# Tuning a nanobody against the copper chaperone CopZ

The target was the copper chaperone CopZ from Maribacter.

Target sequence: MKIKALTLLLFIAFISCNSSKKSISSSDKTIVATTNNTAIILIEGMACQEGCANKIQTNLLQIDGIEEATISYEKAKGEVVFNPNKVSSETILKTITNTKVKDYVYTIKNVEIKK

Starting nanobody, numbered sequentially rather than by an antibody scheme: QVQLQESGGGLVQAGGSLTLSCAVSGLTSSVKDVGWFRQAPGKEREFVAAIRLANSNTYYTDSVKGRFTISRDNAKNTVFLQMNSLKPEDTAVYYCAAALEALSRSQFRPDKFDYWGQGTQVTVSS

Predicted complex (target, then binder):
């Protein structure tokens, strides 16, 4: 019966996406000394908090390795706390500039990385 | 439109356990964060726990860390709050809430959540 083999492959894929990464990350990272970094990012092109800044923040917060992200229209900046072993500052910046809201263009004016 | 329905509340003795459930229906793919809040008599609604649906990251207020666990059933759009080692000060109406945007940790406040359930009473007797 070939149908049962196909069902097993689908279950394996869903299980591997869901269960193992969370536990391994917490136990191993306690031993390795690298802590999270903070990126202070000046962002041009946001038009409001709700449409632009909140969308950028939502996209960042869904990335594995982002501990915290706060994007402020009023301050024209983002503060992103991240694990540099899981996500690069380049990925953070690309996520900001690739965020799609209408025809708005988001550009990076400055980045400061703090340990 | 997102609808939330809590269940599982009740009366329990101190030291006991309860599991609350939050069934999420409607435009469920739009939901980014699900949180539990509670309101004791005469107090403001306060944050308890949240889960980010995209990556299952969890967040807790300090007074419940190590005692409460938030989790989800991916297949059924249901979020759970397992409450262990319950104390009389945990007595409150517990609300499930949904946010359509992912929230920073400082934004786990009632005014940042877009949809709310009706609440379920939890009473912890000493």
């Amino acid at each position: 019966m070939k149908i049962k083999a196909l069902t097993l492959l689908l279950f394996i894929a869903f299980i591997s996406c869901n269960s193992s990464k969370k536990s391994i990350s917490s136990s191993d990272k306690t031993i390795v000394a690298t802590t999270n970094n903070t990126a202070i990012i000046l962002i041009e092109g946001m038009a409001c908090q709700e449409g632009c800044a909140n969308k950028i923040q939502t996209n960042l917060l869904q990335i594995d390795g982002i501990e915290e992200a706060t994007i402020s229209y009023e301050k024209a900046k983002g503060e992103v706390v991240f694990n540099p072993n899981k996500v690069s500052s380049e990925t953070i910046l690309k996520t900001i500039t690739n965020t799609k809201v209408k025809d708005y263009v988001y550009t990076i004016k400055n980045v400061e990385i703090k340990k | 439109q997102v609808q939330l329905q809590e269940s599982g509340g009740g009366l329990v003795q101190a030291g006991g356990s309860l599991t609350l459930s939050c069934a999420v229906s409607g435009l469920t793919s739009s939901v980014k964060d699900v949180g539990w809040f509670r309101q004791a008599p005469g107090k403001e609604r306060e944050f308890v726990a949240a889960i980010r649906l995209a990556n299952s990251n969890t967040y807790y207020t300090d007074s419940v860390k190590g005692r409460f666990t938030i989790s989800r059933d991916n297949a059924k759009n249901t979020v759970f709050l397992q409450m262990n080692s319950l104390k009389p000060e945990d007595t409150a109406v517990y609300y499930c809430a949904a946010a359509l945007e992912a929230l920073s940790r400082s934004q786990f406040r009632p005014d940042k959540f877009d949809y709310w359930g009706q609440g379920t009473q939890v009473t912890v007797s000493s």

All structures and outcomes here came from computing and comparing predicted complexes, and none was measured.

## Round 1: N55S/R105P

In the starting binder, N55 in CDR2 only grazed target L61, Q62 and I63. R105 in CDR3 formed a salt bridge with target E67 and a backbone hydrogen bond to E68.

The modelled interaction got weaker, so the starting design remained the running best. The variant could not be placed reliably on the target. Proline lacks both arginine's charge and a backbone NH, which makes it a plausible cause, although the replacements were not tested separately.

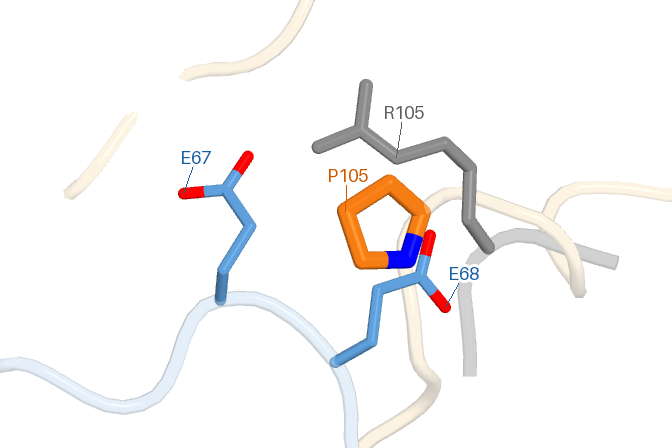
R105P beside target E67 and E68, with the old side chain in gray, the new one in orange and target residues in blue. Only one of the repeated predictions is pictured each time, with dashes for its possible hydrogen bonds; the text goes by what most predictions agree on, which may be fewer bonds.

## Round 2: R52N/S104W/R105L/S106G

Binder R52 rested against target L61, and R105 paired with E67. S104 lay loosely by target Q57, L61 and the E68–T70 strand, while S106 brushed E68.

This set was predicted to impair binding severely and was dropped. No dependable pose emerged. Tryptophan may have crowded the strand while leucine removed a charge pair, but no single replacement could be blamed.

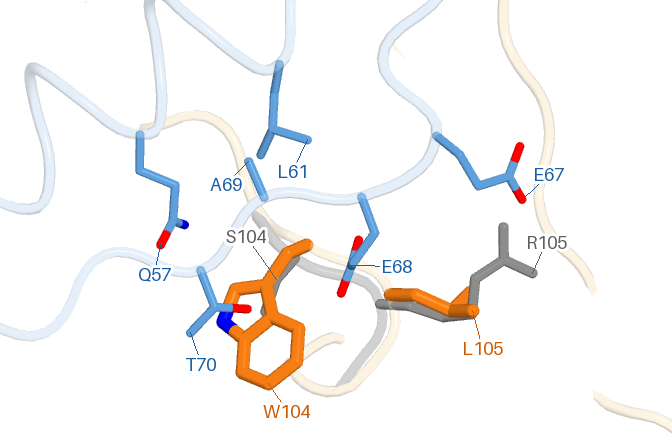
S104W and R105L laid onto the earlier pose, with target Q57, L61 and E67–T70.

## Round 3: L100K/E101S

In CDR3, L100 had no consistent target partner, while E101 hydrogen-bonded to and leaned on N54 in the target's helix.

The modelled interaction got stronger, and this variant became the running best. S101 still lay against target N54, and K100 had no stable contact. The binder shifted: R52 left target L61, while S104 settled against E68 and hydrogen-bonded to it and to the A69 backbone. Better seating on the strand may explain the gain, as may a more positive loop near the target's glutamates.

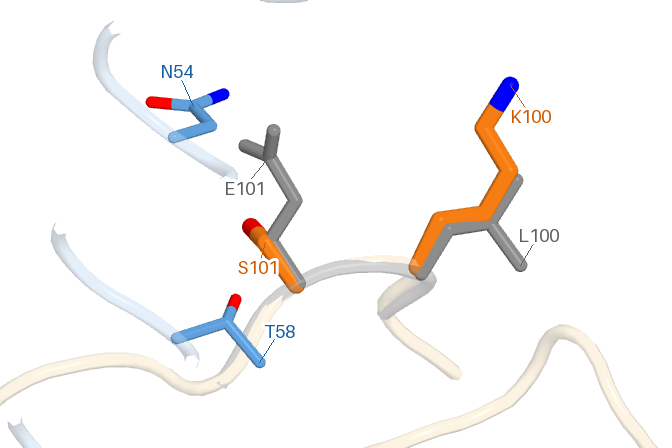
L100K/E101S near target N54 and T58, with the old binder laid onto the new pose.

## Round 4: S106G

In the running best, binder S106 hydrogen-bonded to target E68 through both backbone and side chain.

Glycine made the modelled interaction much weaker, so serine stayed. G106 only skimmed E68 and the pose moved. Binder R105 regained its salt bridge with target E67, but S104 lost its hold on E68 and A69. Glycine's extra backbone freedom probably unsettled this part of CDR3, and the salt bridge did not appear to compensate.

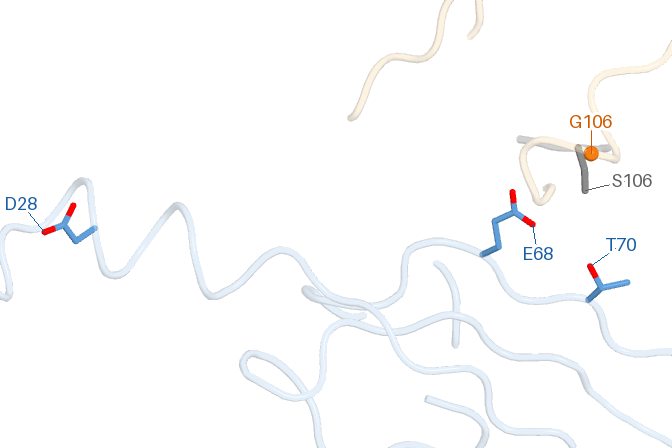
S106G with target D28, E68 and T70.

## Round 5: S101R

Binder S101 sat against N54 on the target helix.

Arginine was predicted to impair binding and was not kept. R101 preserved that contact and even added a hydrogen bond to N54, but the pose shifted. The contacts did not explain the loss, though ordering a long, flexible, charged side chain may have cost more than the bond returned.

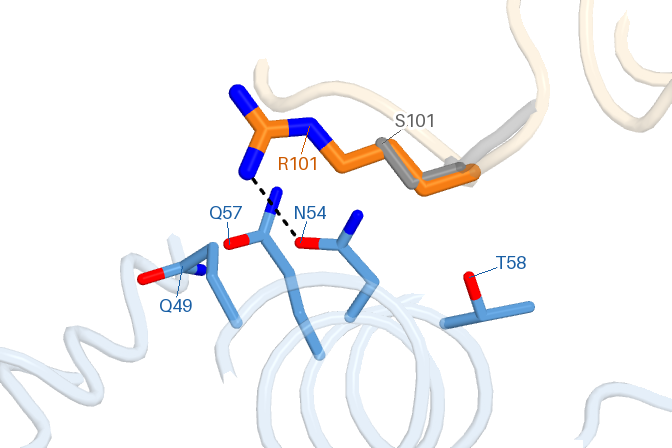
S101R among target Q49, N54, Q57 and T58, with the old binder laid onto the new pose.

## Round 6: A54I

The binder's own residue 54, an alanine in CDR2, lay against target Q62.

Predicted binding was essentially unchanged, and the running best stood. I54 touched the same glutamine and found no new partner, suggesting that extra hydrophobic bulk had little to gain beside this polar residue.

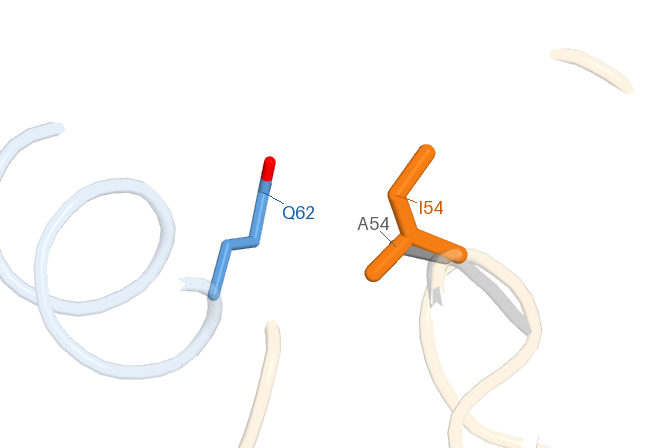
A54I beside target Q62, with the old binder laid onto the new pose.

## Round 7: A102T/S104Y/Q107T/F113V

Binder A102 made backbone hydrogen bonds to target Q57 and T58 and nestled against T58 and L61. S104 held target E68 and A69, Q107 hydrogen-bonded to Q57, and F113 had no regular target contact.

The modelled interaction became far weaker, and the variant was discarded. Its placement was uncertain. Enlarging the closely fitted A102 and S104 could have pushed CDR3 off the helix and strand, though the other replacements may have contributed.

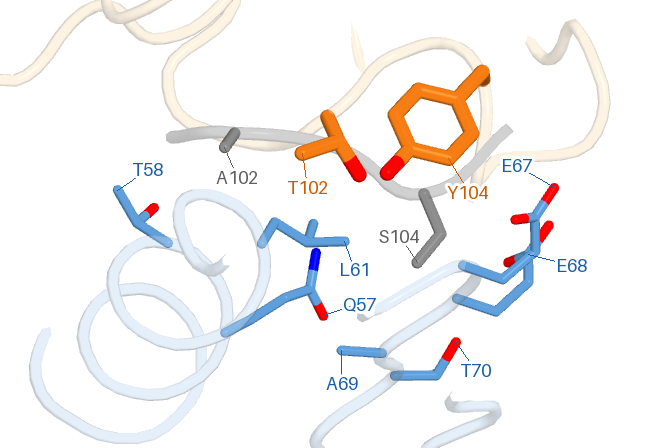
A102T and S104Y laid onto the earlier pose, with target Q57, T58, L61 and E67–T70.

## Round 8: A54G/S101D/A102V/S106R

Along the target helix, binder A54 met Q62, S101 met N54, and A102 engaged Q57, T58 and L61. Binder S106 hydrogen-bonded to E68 on the target strand.

Together these replacements were predicted to impair binding greatly, leaving the running best in place. Without a trustworthy pose, the cause stayed open. Branched valine might not fit where alanine did, and arginine would be a poor mimic of serine's short hydroxyl.

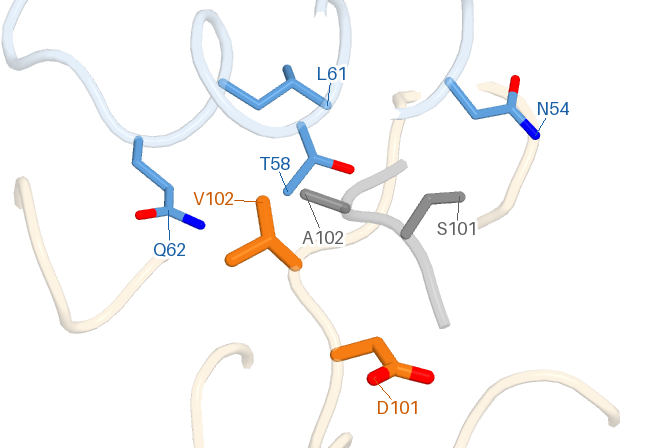
S101D and A102V with target N54, T58, L61 and Q62.

## Round 9: A54G

This replacement removed only the methyl group of binder A54, the residue resting on target Q62.

It was predicted to improve binding and entered the running best. G54 kept just a faint contact with Q62, and the pose shifted. Since isoleucine had made no difference, simple crowding seemed unlikely; glycine may instead have allowed CDR2 a more favorable backbone shape. The same replacement had been part of round 8, so a losing combination can hide a useful change.

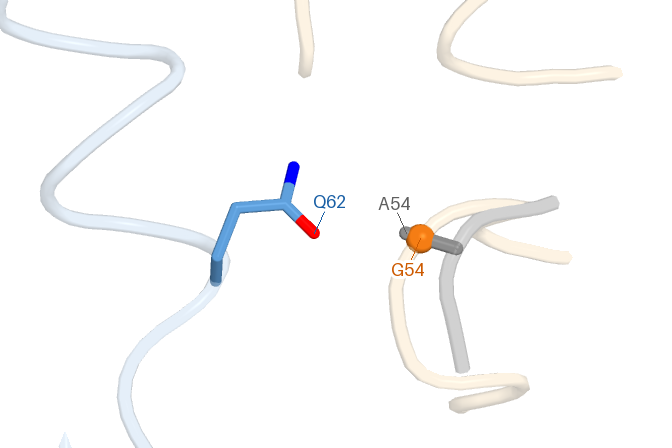
A54G beside target Q62.

## Round 10: S101Y

Binder S101 still leaned on target N54.

With tyrosine the modelled interaction grew stronger, giving a new running best. Y101 kept the N54 contact and reached E50 in a target loop, lying against it and hydrogen-bonding to its backbone. Unlike glutamate or arginine, tyrosine offers a rigid, uncharged ring with a polar tip, which probably suited this surface better.

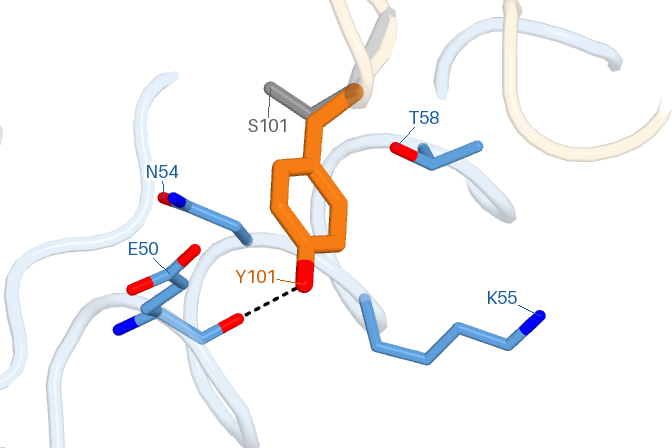
S101Y with target E50, N54, K55 and T58, the old binder laid onto the new pose.

## Round 11: S106T

At this stage, binder S106 hydrogen-bonded to target E68.

The modelled interaction held about level, and serine was retained. T106 had no lasting target contact, and binder S104 lost its hydrogen bonds to E68 and A69, so the contacts did not account for the neutral result. The contrast with glycine hinted that backbone restraint at 106 mattered more than these particular bonds.

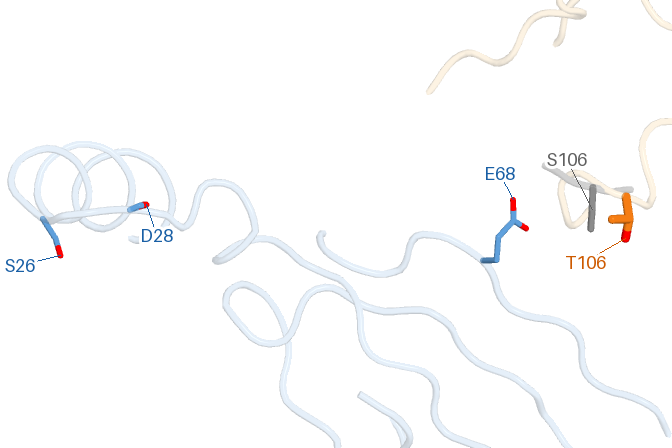
S106T with target S26, D28 and E68.

## Round 12: R52F/S104P

Binder R52 now lay across target L61 and Q62. S104 sat against target E68, hydrogen-bonding to it and to the A69 backbone.

A much weaker modelled interaction ruled this pair out. F52 kept arginine's partners, but P104 made only glancing contacts, the pose moved, and binder Q107 lost its bond to target Q57. Proline was the likelier cause, since it has neither a hydroxyl nor a backbone NH to offer the strand, but it was not tested alone.

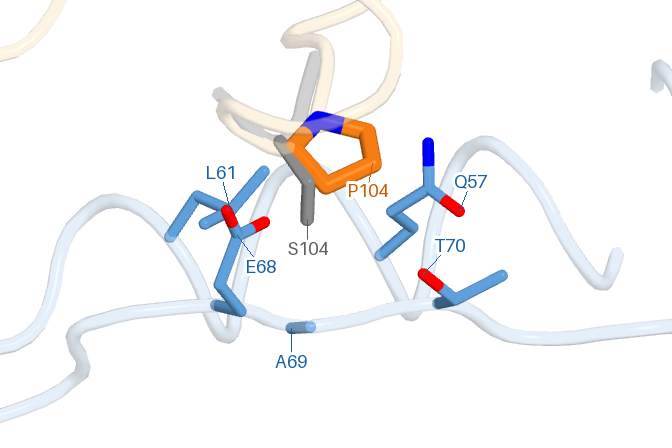
S104P with target Q57, L61, E68, A69 and T70.

## Round 13: R109N

R109, further along CDR3, had no persistent contact with the target.

Predicted binding hardly moved, and the running best was kept. N109 found no steady partner either, as expected for a position outside the working interface.

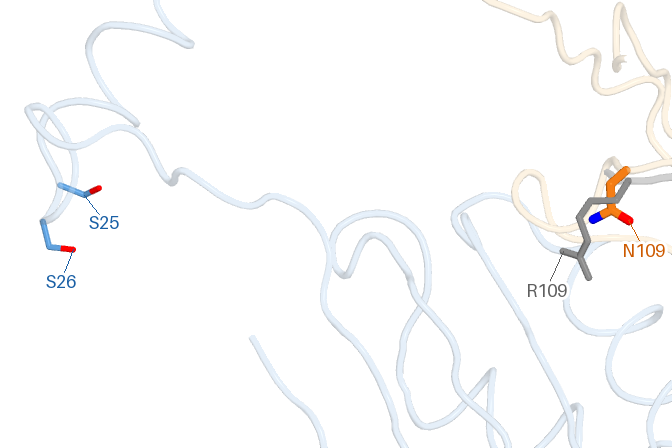
R109N with target S25 and S26.

## Round 14: Y101N/A102V/S106R/K112L

Binder Y101 spanned target E50 and N54, A102 gripped the helix at Q57, T58 and L61, and S106 bonded to E68. Binder K112 had no regular target partner.

The combination was predicted to impair binding sharply and was set aside. No reliable pose was found. It shared A102V/S106R with round 8, casting suspicion on that pair, although losing the tyrosine ring could also have hurt.

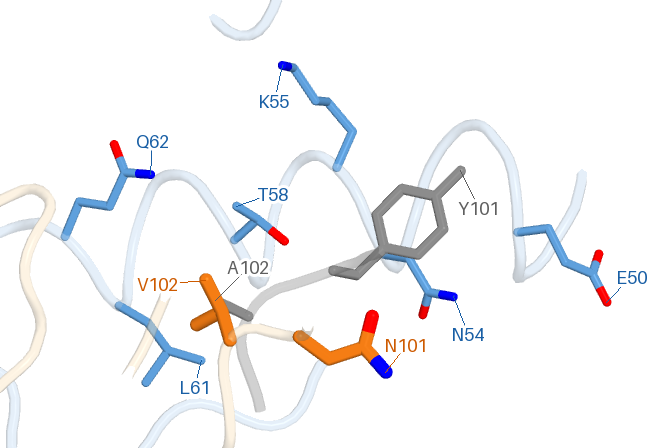
Y101N and A102V with target E50, N54, K55, T58, L61 and Q62.

## Round 15: T28I/K32N/L53T/L103F

Binder T28 in CDR1 and L53 in CDR2 had no stable target contacts. K32 rested on target T58, and L103 lightly touched Q57 and L61.

The modelled interaction strengthened, and all four replacements joined the running best. N32 stayed on T58, F103 grazed target N54 as well as Q57 and L61, and I28 and T53 remained without steady partners. Binder R52 lost its L61 contact and Q107 its bond to Q57. These contacts offered no clear explanation, so the credit belonged to the set as a whole.

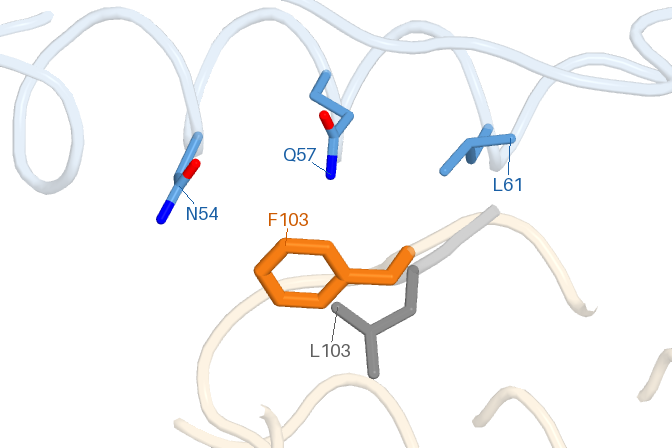
L103F with target N54, Q57 and L61.

## Round 16: Y101R/F103W/S104M/Q107K

Binder Y101 covered target E50, N54 and K55, and F103 skimmed the helix. S104 hydrogen-bonded to target E68 and A69, while Q107 brushed A69 and T70.

The modelled interaction came out far weaker, so none of these was carried forward. The pose was too uncertain to read. Arginine at 101 had already fared poorly alone, and methionine removed the hydroxyl at 104, so both may have contributed.

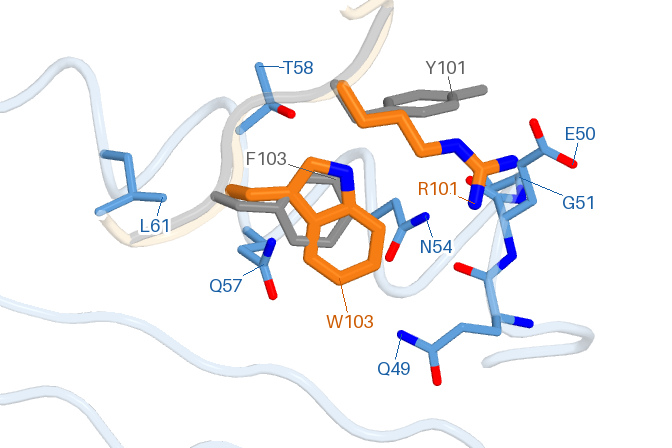
Y101R and F103W laid onto the earlier pose, with target residues including E50, N54, Q57 and L61.

## The overall best design

The best design came from round 15 and was predicted to bind far more strongly than the start. It carried T28I/K32N/L53T/A54G/L100K/E101Y/L103F.

Final sequence: QVQLQESGGGLVQAGGSLTLSCAVSGLISSVNDVGWFRQAPGKEREFVAAIRTGNSNTYYTDSVKGRFTISRDNAKNTVFLQMNSLKPEDTAVYYCAAAKYAFSRSQFRPDKFDYWGQGTQVTVSS

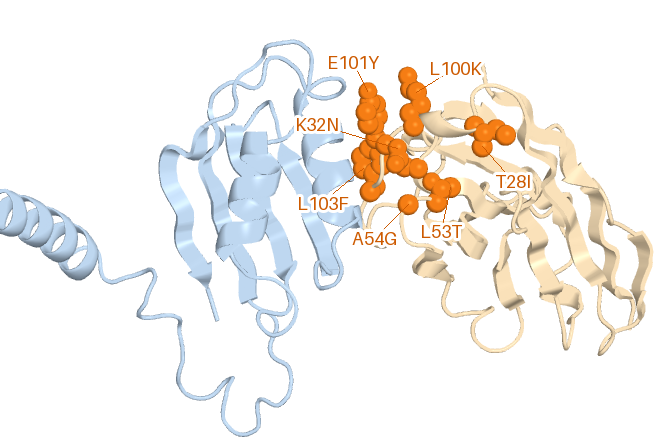
The whole final complex, with the target in pale blue, the binder in pale orange and side chains that differ from the start as orange spheres.

## What CopZ wants from a binder

The predictions favored a CDR3 bridging the target's E50 loop, its N54–Q62 helical face and its E68–T70 strand. In the confidently modelled final complex, binder K100 formed a salt bridge with E50, and Y101 bonded to the E50 backbone while covering N54 and K55. Tyrosine was the best residue tried at 101. Small A102 held its backbone against target Q57 and T58 and also touched L61. On the strand, small polar residues were favored, with binder S104 bonding to E68 and A69, and S106 to E68.

The other loops supported the helix contact, with binder N32 on T58, R52 on Q62 and N55 bonded to the Q62 backbone. Glycine was preferred at binder position 54, where added bulk brought nothing.

The predictions argued directly against arginine at 101 and glycine at 106. They also disfavored larger residues at 102 or 104, proline at 104 or 105, and arginine at 106, though that evidence came only from combined replacements.